Engineer: The target is acyl carrier protein from Rhizobiaceae, and its site is a mostly helical surface where acidic residues flank a hydrophobic patch.

The target sequence: MEISGLPSRDASHQERTPIGNSRAEVAGRVREIIIEQLGVDAALAVDDASIVEDLGADSLELAQIVMMIEDEFDVEIPEEAADAITTVGTAIDFVVASTAKS

The starting minibinder: SSEKLKRKKKKIRRSFRSYFQEFRDMIRNGKSKKALRAFYEEILKEAEQYIEAILSDDDDDLSEDDDEEIERLIRRYIRRFKFVYEEEVDKLQ

Predicted complex (target, then binder):
Amino acid sequence: MEISGLPSRDASHQERTPIGNSRAEVAGRVREIIIEQLGVDAALAVDDASIVEDLGADSLELAQIVMMIEDEFDVEIPEEAADAITTVGTAIDFVVASTAKS
Amino acid sequence: SSEKLKRKKKKIRRSFRSYFQEFRDMIRNGKSKKALRAFYEEILKEAEQYIEAILSDDDDDLSEDDDEEIERLIRRYIRRFKFVYEEEVDKLQ
């Protein structure tokens, strides 16, 4: 068991990701939403993949993905932000920014 | 935010996801432009009635800010639905 104040925390006295929605956790959840909604291979849902152009989402599917993200993370995605969510990575980045506020 | 606000938002989101899915199913099943319009107009009517009820109901446990947040959510989803409706109707002969 590691005890606070122990002689050797590992080499990192660096800031730690806050408990909760790390980028890795957000990314996993966002990709899962996209993969399930579009029925695409998980390997295709990389950060640079365009949700429309590369993954083949139509406007109906994109709207549902946005609504599922809002529900999953309890965030608000206004129209201008939704318009900017063009790739898997931009969706992840928006959620990370929205859940790290304060 | 309160648990009641979260539950109402989740219910609203779930309803709209269902509306979008039913709309897609209607298109896939070859429903007419008239049937699609009737469905769209019914959803708009139901959404406006819900907004009116929320804003006029003094005995719910929601603050005025919470009521505004719910209205903002519903109106955003109405706009998304309108955009999709217009795009899909434009594709039909």

How do they meet?

Analyst: All structures and binding effects here are computed, not measured. Binder helices 1 and 3 cover the target's Leu60, Ala63, Met67 and Met68, while their basic side chains pair with target carboxylates, including Glu70, Asp71, Asp74 and Glu76.

Engineer: Each round mutates the parent sequence, the best design so far. How does arginine 13 to glutamine rank against it?

Analyst: Far below, by prediction. Binder Arg13 forms salt bridges with target Asp71 and Asp74, and with neutral glutamine the complex cannot be placed reliably. Those bridges may anchor helix 1.

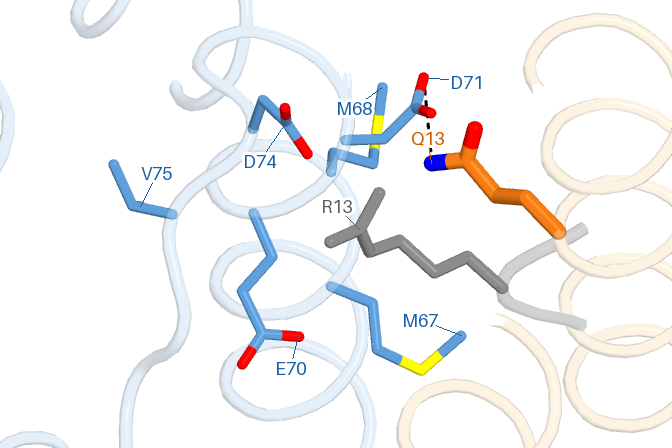
Arginine 13 to glutamine near target Glu70, Asp71 and Asp74, with the old side chain gray, the new orange and target residues blue. Dashes in these pictures mark polar contacts in a single prediction; the description keeps to bonds found in a majority of the models.

Engineer: What does arginine 24 to glycine do to binding?

Analyst: It strengthens predicted binding, and joins the parent sequence. Arg24 bridges to target Asp58 and rests against Leu60 and Glu61; glycine only grazes Leu60. Other contacts shift, with binder Lys9 reaching target Glu76 and binder Glu88 meeting Asp58, so removing bulk may let the binder settle differently.

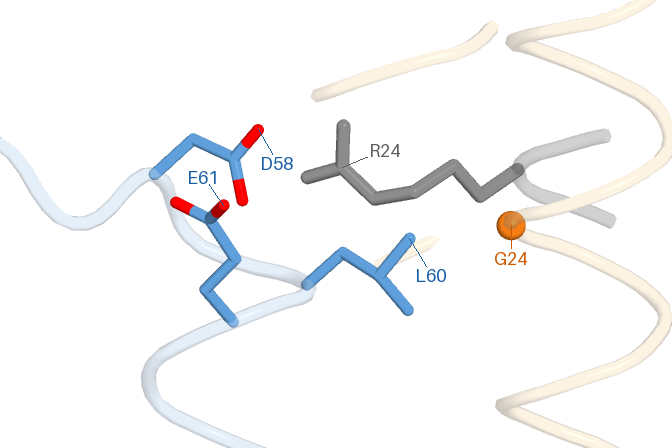
Arginine 24 to glycine beside target Asp58, Leu60 and Glu61.

Engineer: What is your best estimate for tyrosine 77 to isoleucine with glutamate 88 to aspartate?

Analyst: They weaken binding greatly, by this estimate. Isoleucine loses the tyrosine's packing against target Met67 and its hydrogen bond to Glu70. Binder Asp88 still puts negative charge beside target Asp58. Either mutation could be responsible.

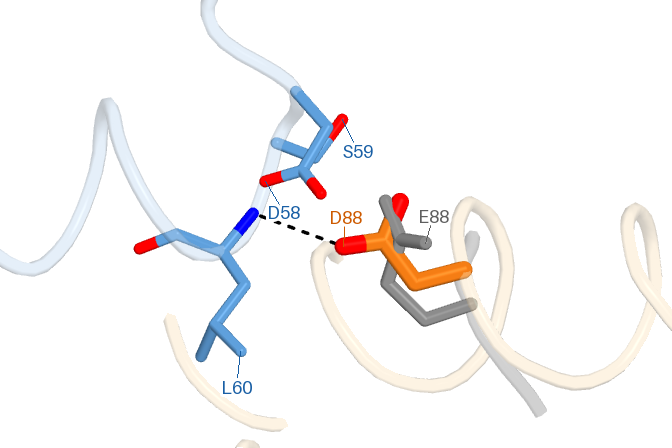
Glutamate 88 to aspartate beside target Asp58, Ser59 and Leu60.

Engineer: What happens to affinity with lysine 9 to asparagine, phenylalanine 16 to arginine and arginine 17 to tyrosine?

Analyst: Predicted affinity falls sharply. Position 9 loses its salt bridge to target Glu76, and position 16 its hydrophobic contact with Met67. Binder Tyr17 still covers target Met67 and Met68 but cannot bridge to Asp71. These costs cannot be separated.

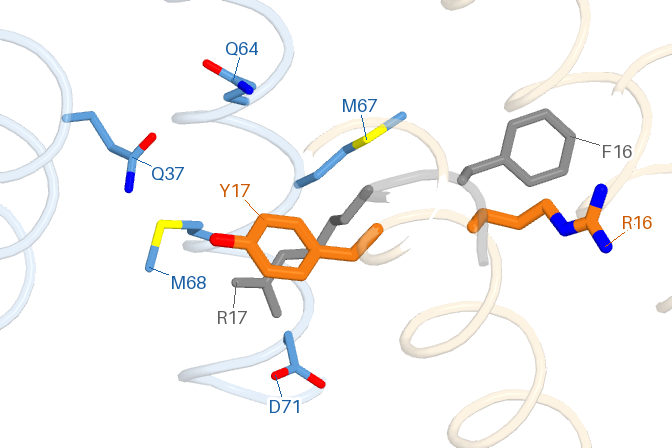
Arginine 17 to tyrosine and phenylalanine 16 to arginine, with target Met67, Met68 and Asp71.

Engineer: Is arginine 80 to histidine with valine 84 to methionine worth pursuing?

Analyst: No, it is predicted to bind far worse. Binder Arg80 touches target Ala63, bridges to Glu70 and hydrogen-bonds to the Ile77 backbone, while binder Val84 sits against target Leu60. The variant has no dependable bound arrangement, so the cause stays open.

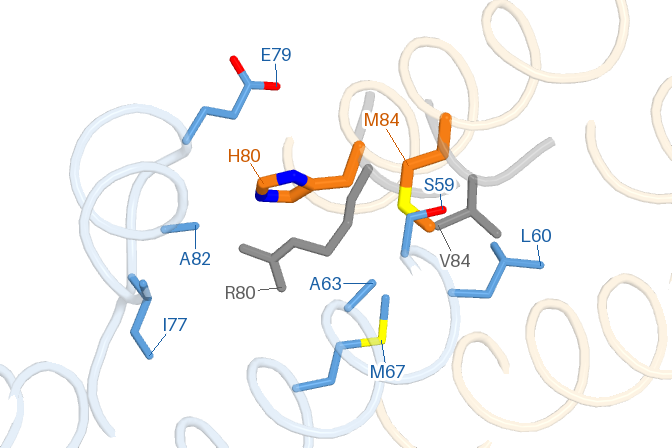
Arginine 80 to histidine and valine 84 to methionine, with target Leu60, Ala63 and Ile77.

Engineer: With arginine 14 to proline, glutamate 69 to glutamine and arginine 79 to glycine, is binding tightened or loosened?

Analyst: Greatly loosened, as modelled. None of the new residues holds a target contact. Binder Glu69's likely repulsion from target Glu76 goes, but so does binder Arg79's bridge to target Glu79. Arg14 has little contact to lose, though proline and glycine may both destabilize their helices.

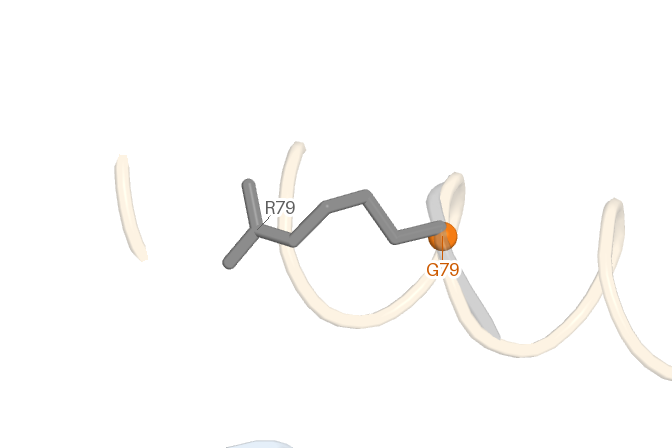
Arginine 79 to glycine, with the old binder laid onto the new pose and no target residue near enough to draw.

Engineer: Where does phenylalanine 83 to arginine rank?

Analyst: About level with the parent sequence in predicted binding, so it is not kept. A glancing contact with target Ser59 becomes a salt bridge to target Asp83, while binder Lys9 loses its bridge to target Glu76.

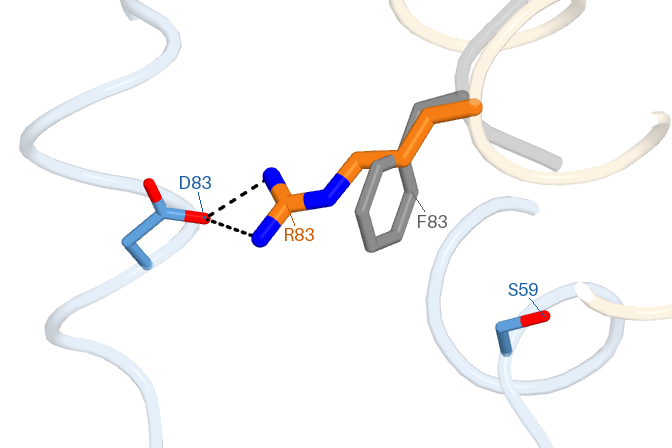
Phenylalanine 83 to arginine near target Ser59 and Asp83.

Engineer: What does glutamate 87 to aspartate do?

Analyst: Nothing notable; computed binding holds steady, and the parent sequence stays. The shorter side chain keeps touching target Ser59 and adds a hydrogen bond to it. Binder Glu88 loses its bond to that serine's backbone, perhaps offsetting the gain.

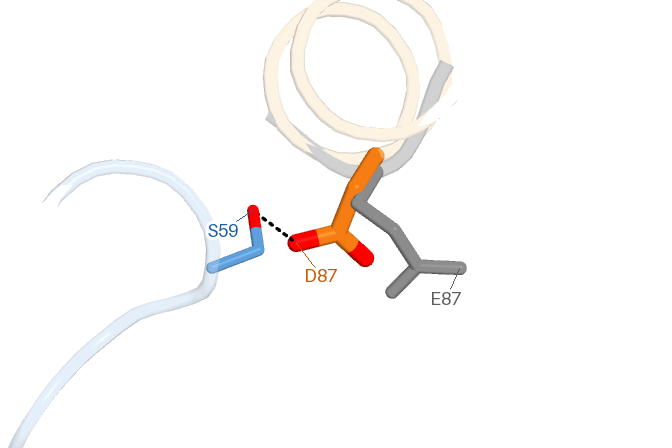
Glutamate 87 to aspartate by target Ser59, with the old binder laid onto the new pose.

Engineer: Would you estimate that arginine 17 to histidine strengthens, weakens or preserves binding?

Analyst: Preserves it, by this estimate, and it is not adopted. Histidine keeps target Met68, trades Met67 for Gln64 and loses the Asp71 salt bridge. Binder Lys10 picks up that aspartate, which may compensate.

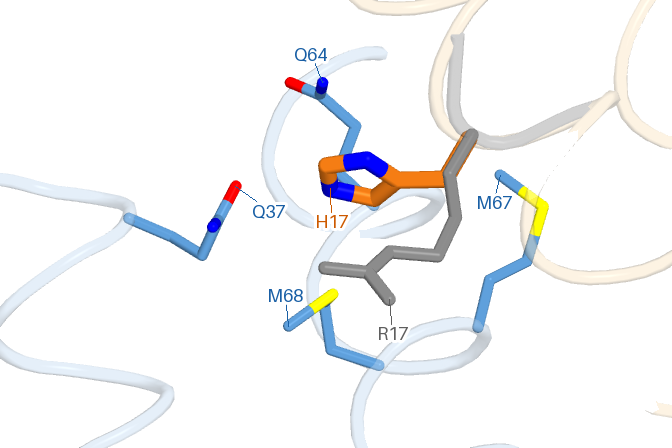
Arginine 17 to histidine near target Gln64, Met67 and Met68, with the old binder overlaid on the new pose.

Engineer: How does affinity respond to phenylalanine 20 to leucine plus glutamate 87 to aspartate?

Analyst: Predicted affinity rises, and both enter the parent sequence. Leu20 keeps the ring's contacts with target Leu60, Ala63 and Gln64 but leaves Met67. Binder Asp87 again hydrogen-bonds to target Ser59. Since that mutation alone is neutral, leucine probably fits the patch better, alone or in this pairing.

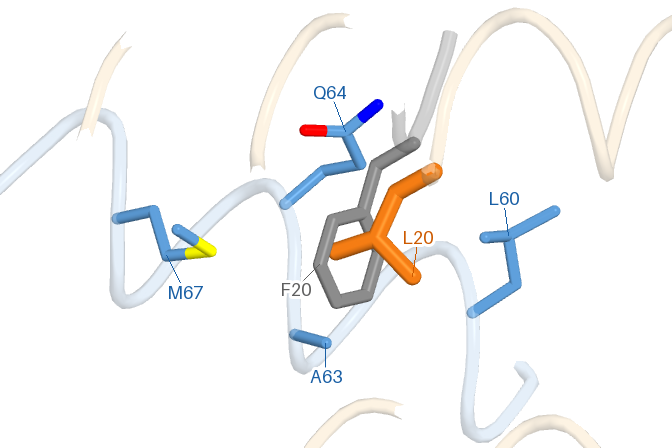
Phenylalanine 20 to leucine among target Leu60, Ala63, Gln64 and Met67.

Engineer: Is arginine 13 to lysine with arginine 80 to glutamine worth following up?

Analyst: No, expected binding is far worse. Lys13 still lies against target Glu70 and Asp71 but loses the Asp71 bridge. Binder Gln80 retains target Ala63 while giving up Met67, Glu70 and the Ile77 backbone. Both helices lose a salt bridge, and either loss could matter.

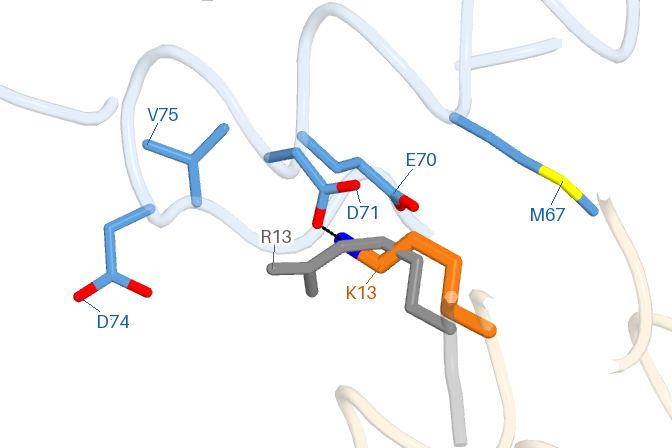
Arginine 13 to lysine near target Met67, Glu70 and Asp71.

Engineer: Does arginine 76 to lysine tighten or loosen binding?

Analyst: Seemingly neither, as modelled, so the parent sequence stands. Arginine bridges to target Glu76 and touches Pro78. Lysine bridges to both Glu70 and Glu76, touches Glu79 and hydrogen-bonds to the Ile77 backbone, yet these additions bring no clear benefit.

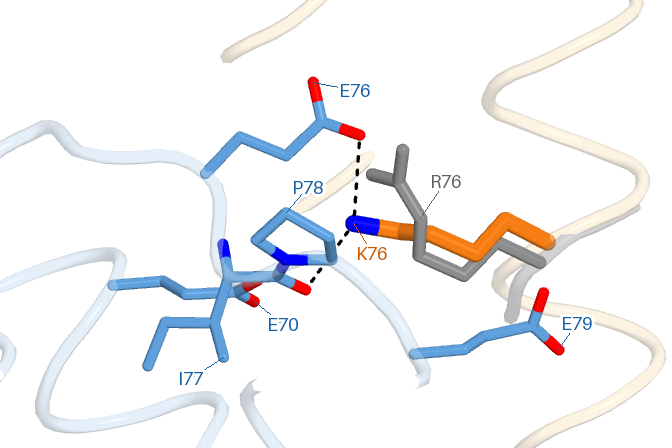
Arginine 76 to lysine among target Glu70, Glu76, Ile77 and Glu79.

Engineer: How should arginine 76 to histidine be ranked?

Analyst: Far below the parent sequence, by prediction. Histidine touches target Glu76 and hydrogen-bonds to Glu70, but forms no salt bridge. It is shorter than arginine or lysine and mostly uncharged, suggesting that this acidic spot needs a long, positive side chain.

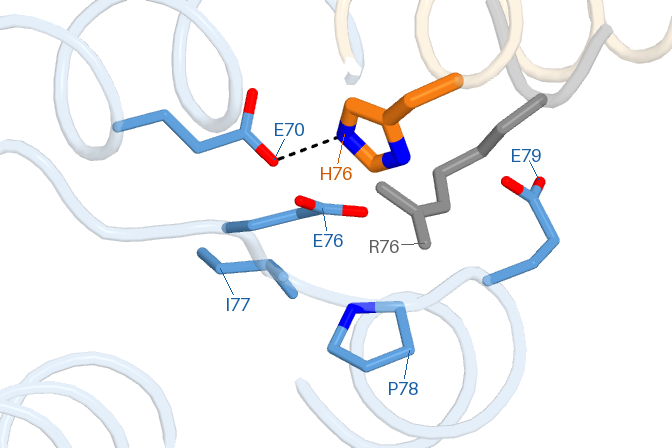
Arginine 76 to histidine among target Glu70, Glu76 and Pro78.

Engineer: What do arginine 17 to methionine, arginine 76 to lysine and glutamate 88 to histidine do together?

Analyst: They strengthen predicted binding, and all are carried forward. Met17 drops the salt bridge but still lies against target Met67, Met68 and Asp71. Binder Lys76 again bridges to target Glu70 and Glu76. Binder His88 removes a like charge near target Asp58, hydrogen-bonds to Ser59 and touches Leu60. Lysine alone is neutral, so the gain probably involves position 17, 88 or both.

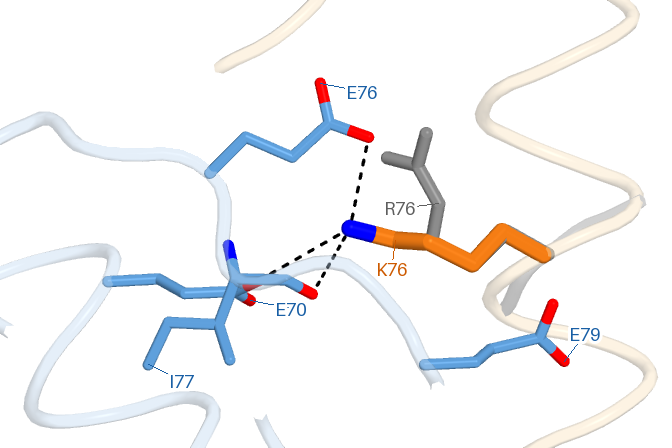
Arginine 76 to lysine near target Glu70, Glu76 and Ile77, with the old binder overlaid on the new pose.

Engineer: What is your estimate for methionine 17 to leucine, glutamine 49 to leucine and tyrosine 77 to glycine?

Analyst: They weaken binding, by this estimate. Gly77 loses target Met67 and Glu70 and may loosen its helix. Binder Leu17 keeps the target's two methionines, but both it and binder Arg13 let go of Asp71. Position 49, on helix 2, has no steady contact either way. Tyr77 is again a suspect, though no round isolates it.

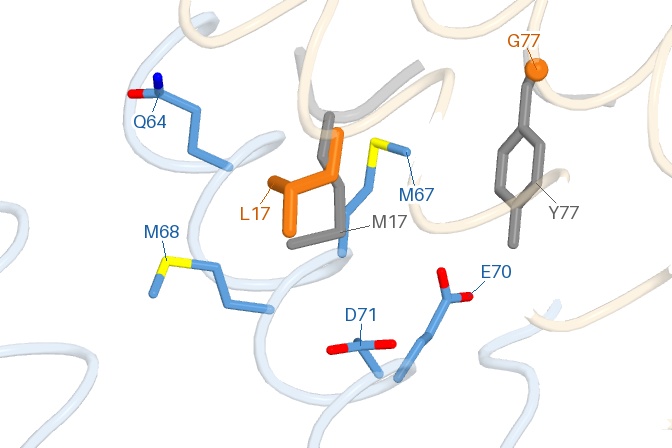
Methionine 17 to leucine and tyrosine 77 to glycine, with target Met67, Met68, Glu70 and Asp71.

Engineer: What happens to affinity with glutamate 46 to alanine, arginine 80 to methionine and histidine 88 to methionine?

Analyst: Computed affinity holds steady, and none is kept. Met80 loses the polar links to target Glu70 and Ile77 but preserves packing against Ala63 and Met67, which may matter more here than charge. Binder Met88 keeps target Leu60 and exchanges the Ser59 hydrogen bond for contact with Asp58. Position 46 stays off the interface.

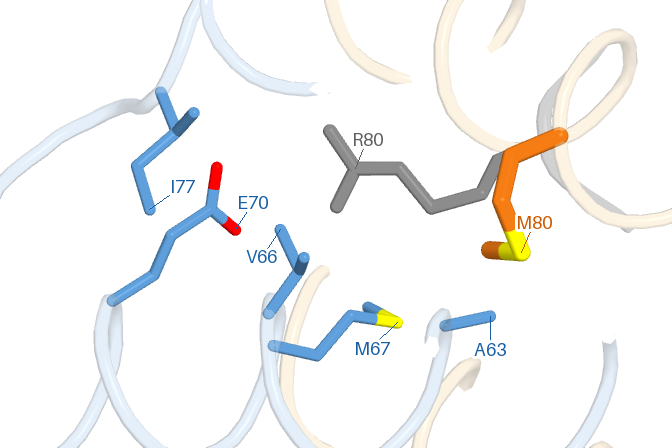
Arginine 80 to methionine among target Ala63, Met67, Glu70 and Ile77.

Engineer: Is phenylalanine 83 to lysine worth pursuing?

Analyst: Not for binding, which is predicted to be about unchanged. Packing against target Ser59 gives way to a bridge with target Asp83. As with arginine, the charge pair may only repay the cost of shedding water.

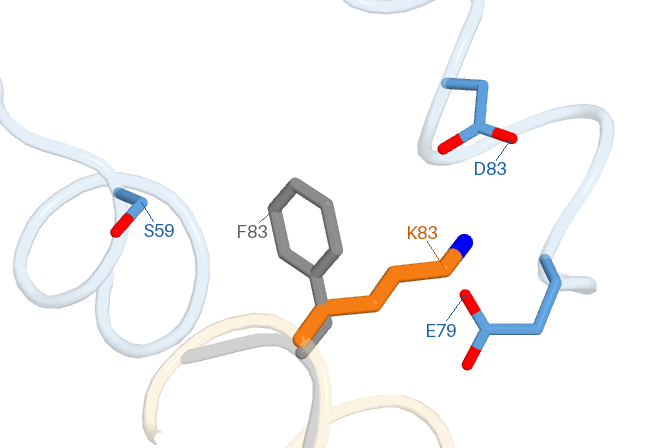
Phenylalanine 83 to lysine near target Ser59, Glu79 and Asp83.

Engineer: With lysine 11 to leucine, is binding tightened or loosened?

Analyst: Seemingly neither, by prediction. Neither side chain holds a contact with the target, and the parent sequence keeps lysine.

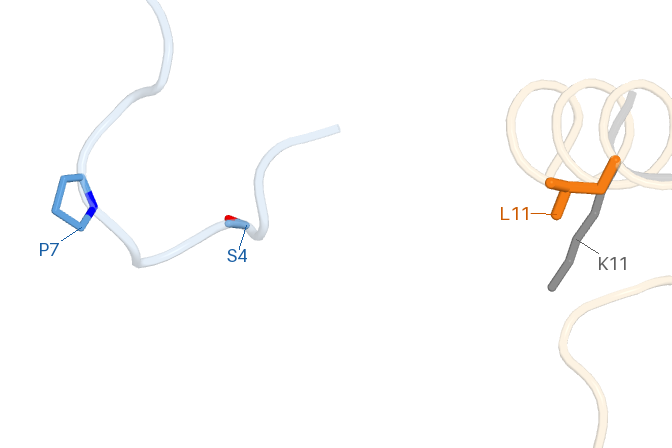
Lysine 11 to leucine, with target Ser4 and Pro7.

Engineer: Which design is best overall?

Analyst: The one carrying Met17, Leu20, Gly24, Lys76, Asp87 and His88. It is predicted to bind far better than the start, with a confidently modelled interface.

Its sequence: SSEKLKRKKKKIRRSFMSYLQEFGDMIRNGKSKKALRAFYEEILKEAEQYIEAILSDDDDDLSEDDDEEIERLIRKYIRRFKFVYEDHVDKLQ

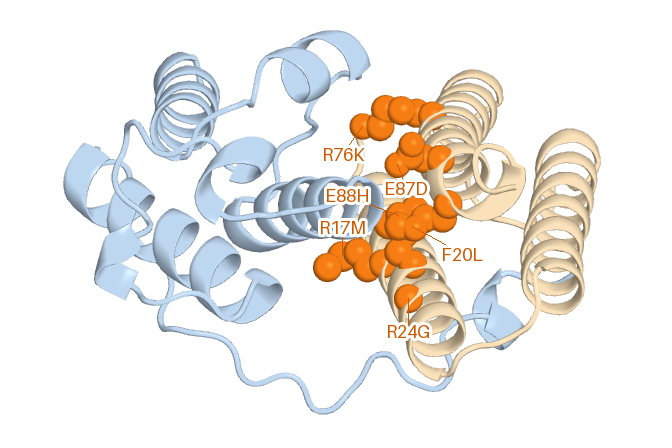
The whole final complex, with the target pale blue, the binder pale orange and side chains that differ from the start as orange spheres.

Engineer: What does this target want from a binder?

Analyst: The predictions favor positive charge at particular places: arginine at binder position 13, facing target Asp71 and Asp74, and lysine or arginine at 76, facing target Glu76. Over the hydrophobic patch they favor nonpolar packing, supplied by binder Phe16, Met17, Leu20, Tyr77 and Val84, with the tyrosine also bonding to target Glu70. Position 80 seems to need a long side chain reaching target Ala63 and Met67, either arginine or methionine. Near target Asp58, Ser59 and Leu60, they favor glycine over arginine at 24, and accommodate aspartate at 87 and a nonacidic residue at 88.

They argue against glutamine at 13 and histidine at 76. Less certainly, because those mutations come in groups, they argue against removing Tyr77 or introducing proline at 14 and glycine at 79. Extra salt bridges, such as those from position 83, do not by themselves improve predicted binding.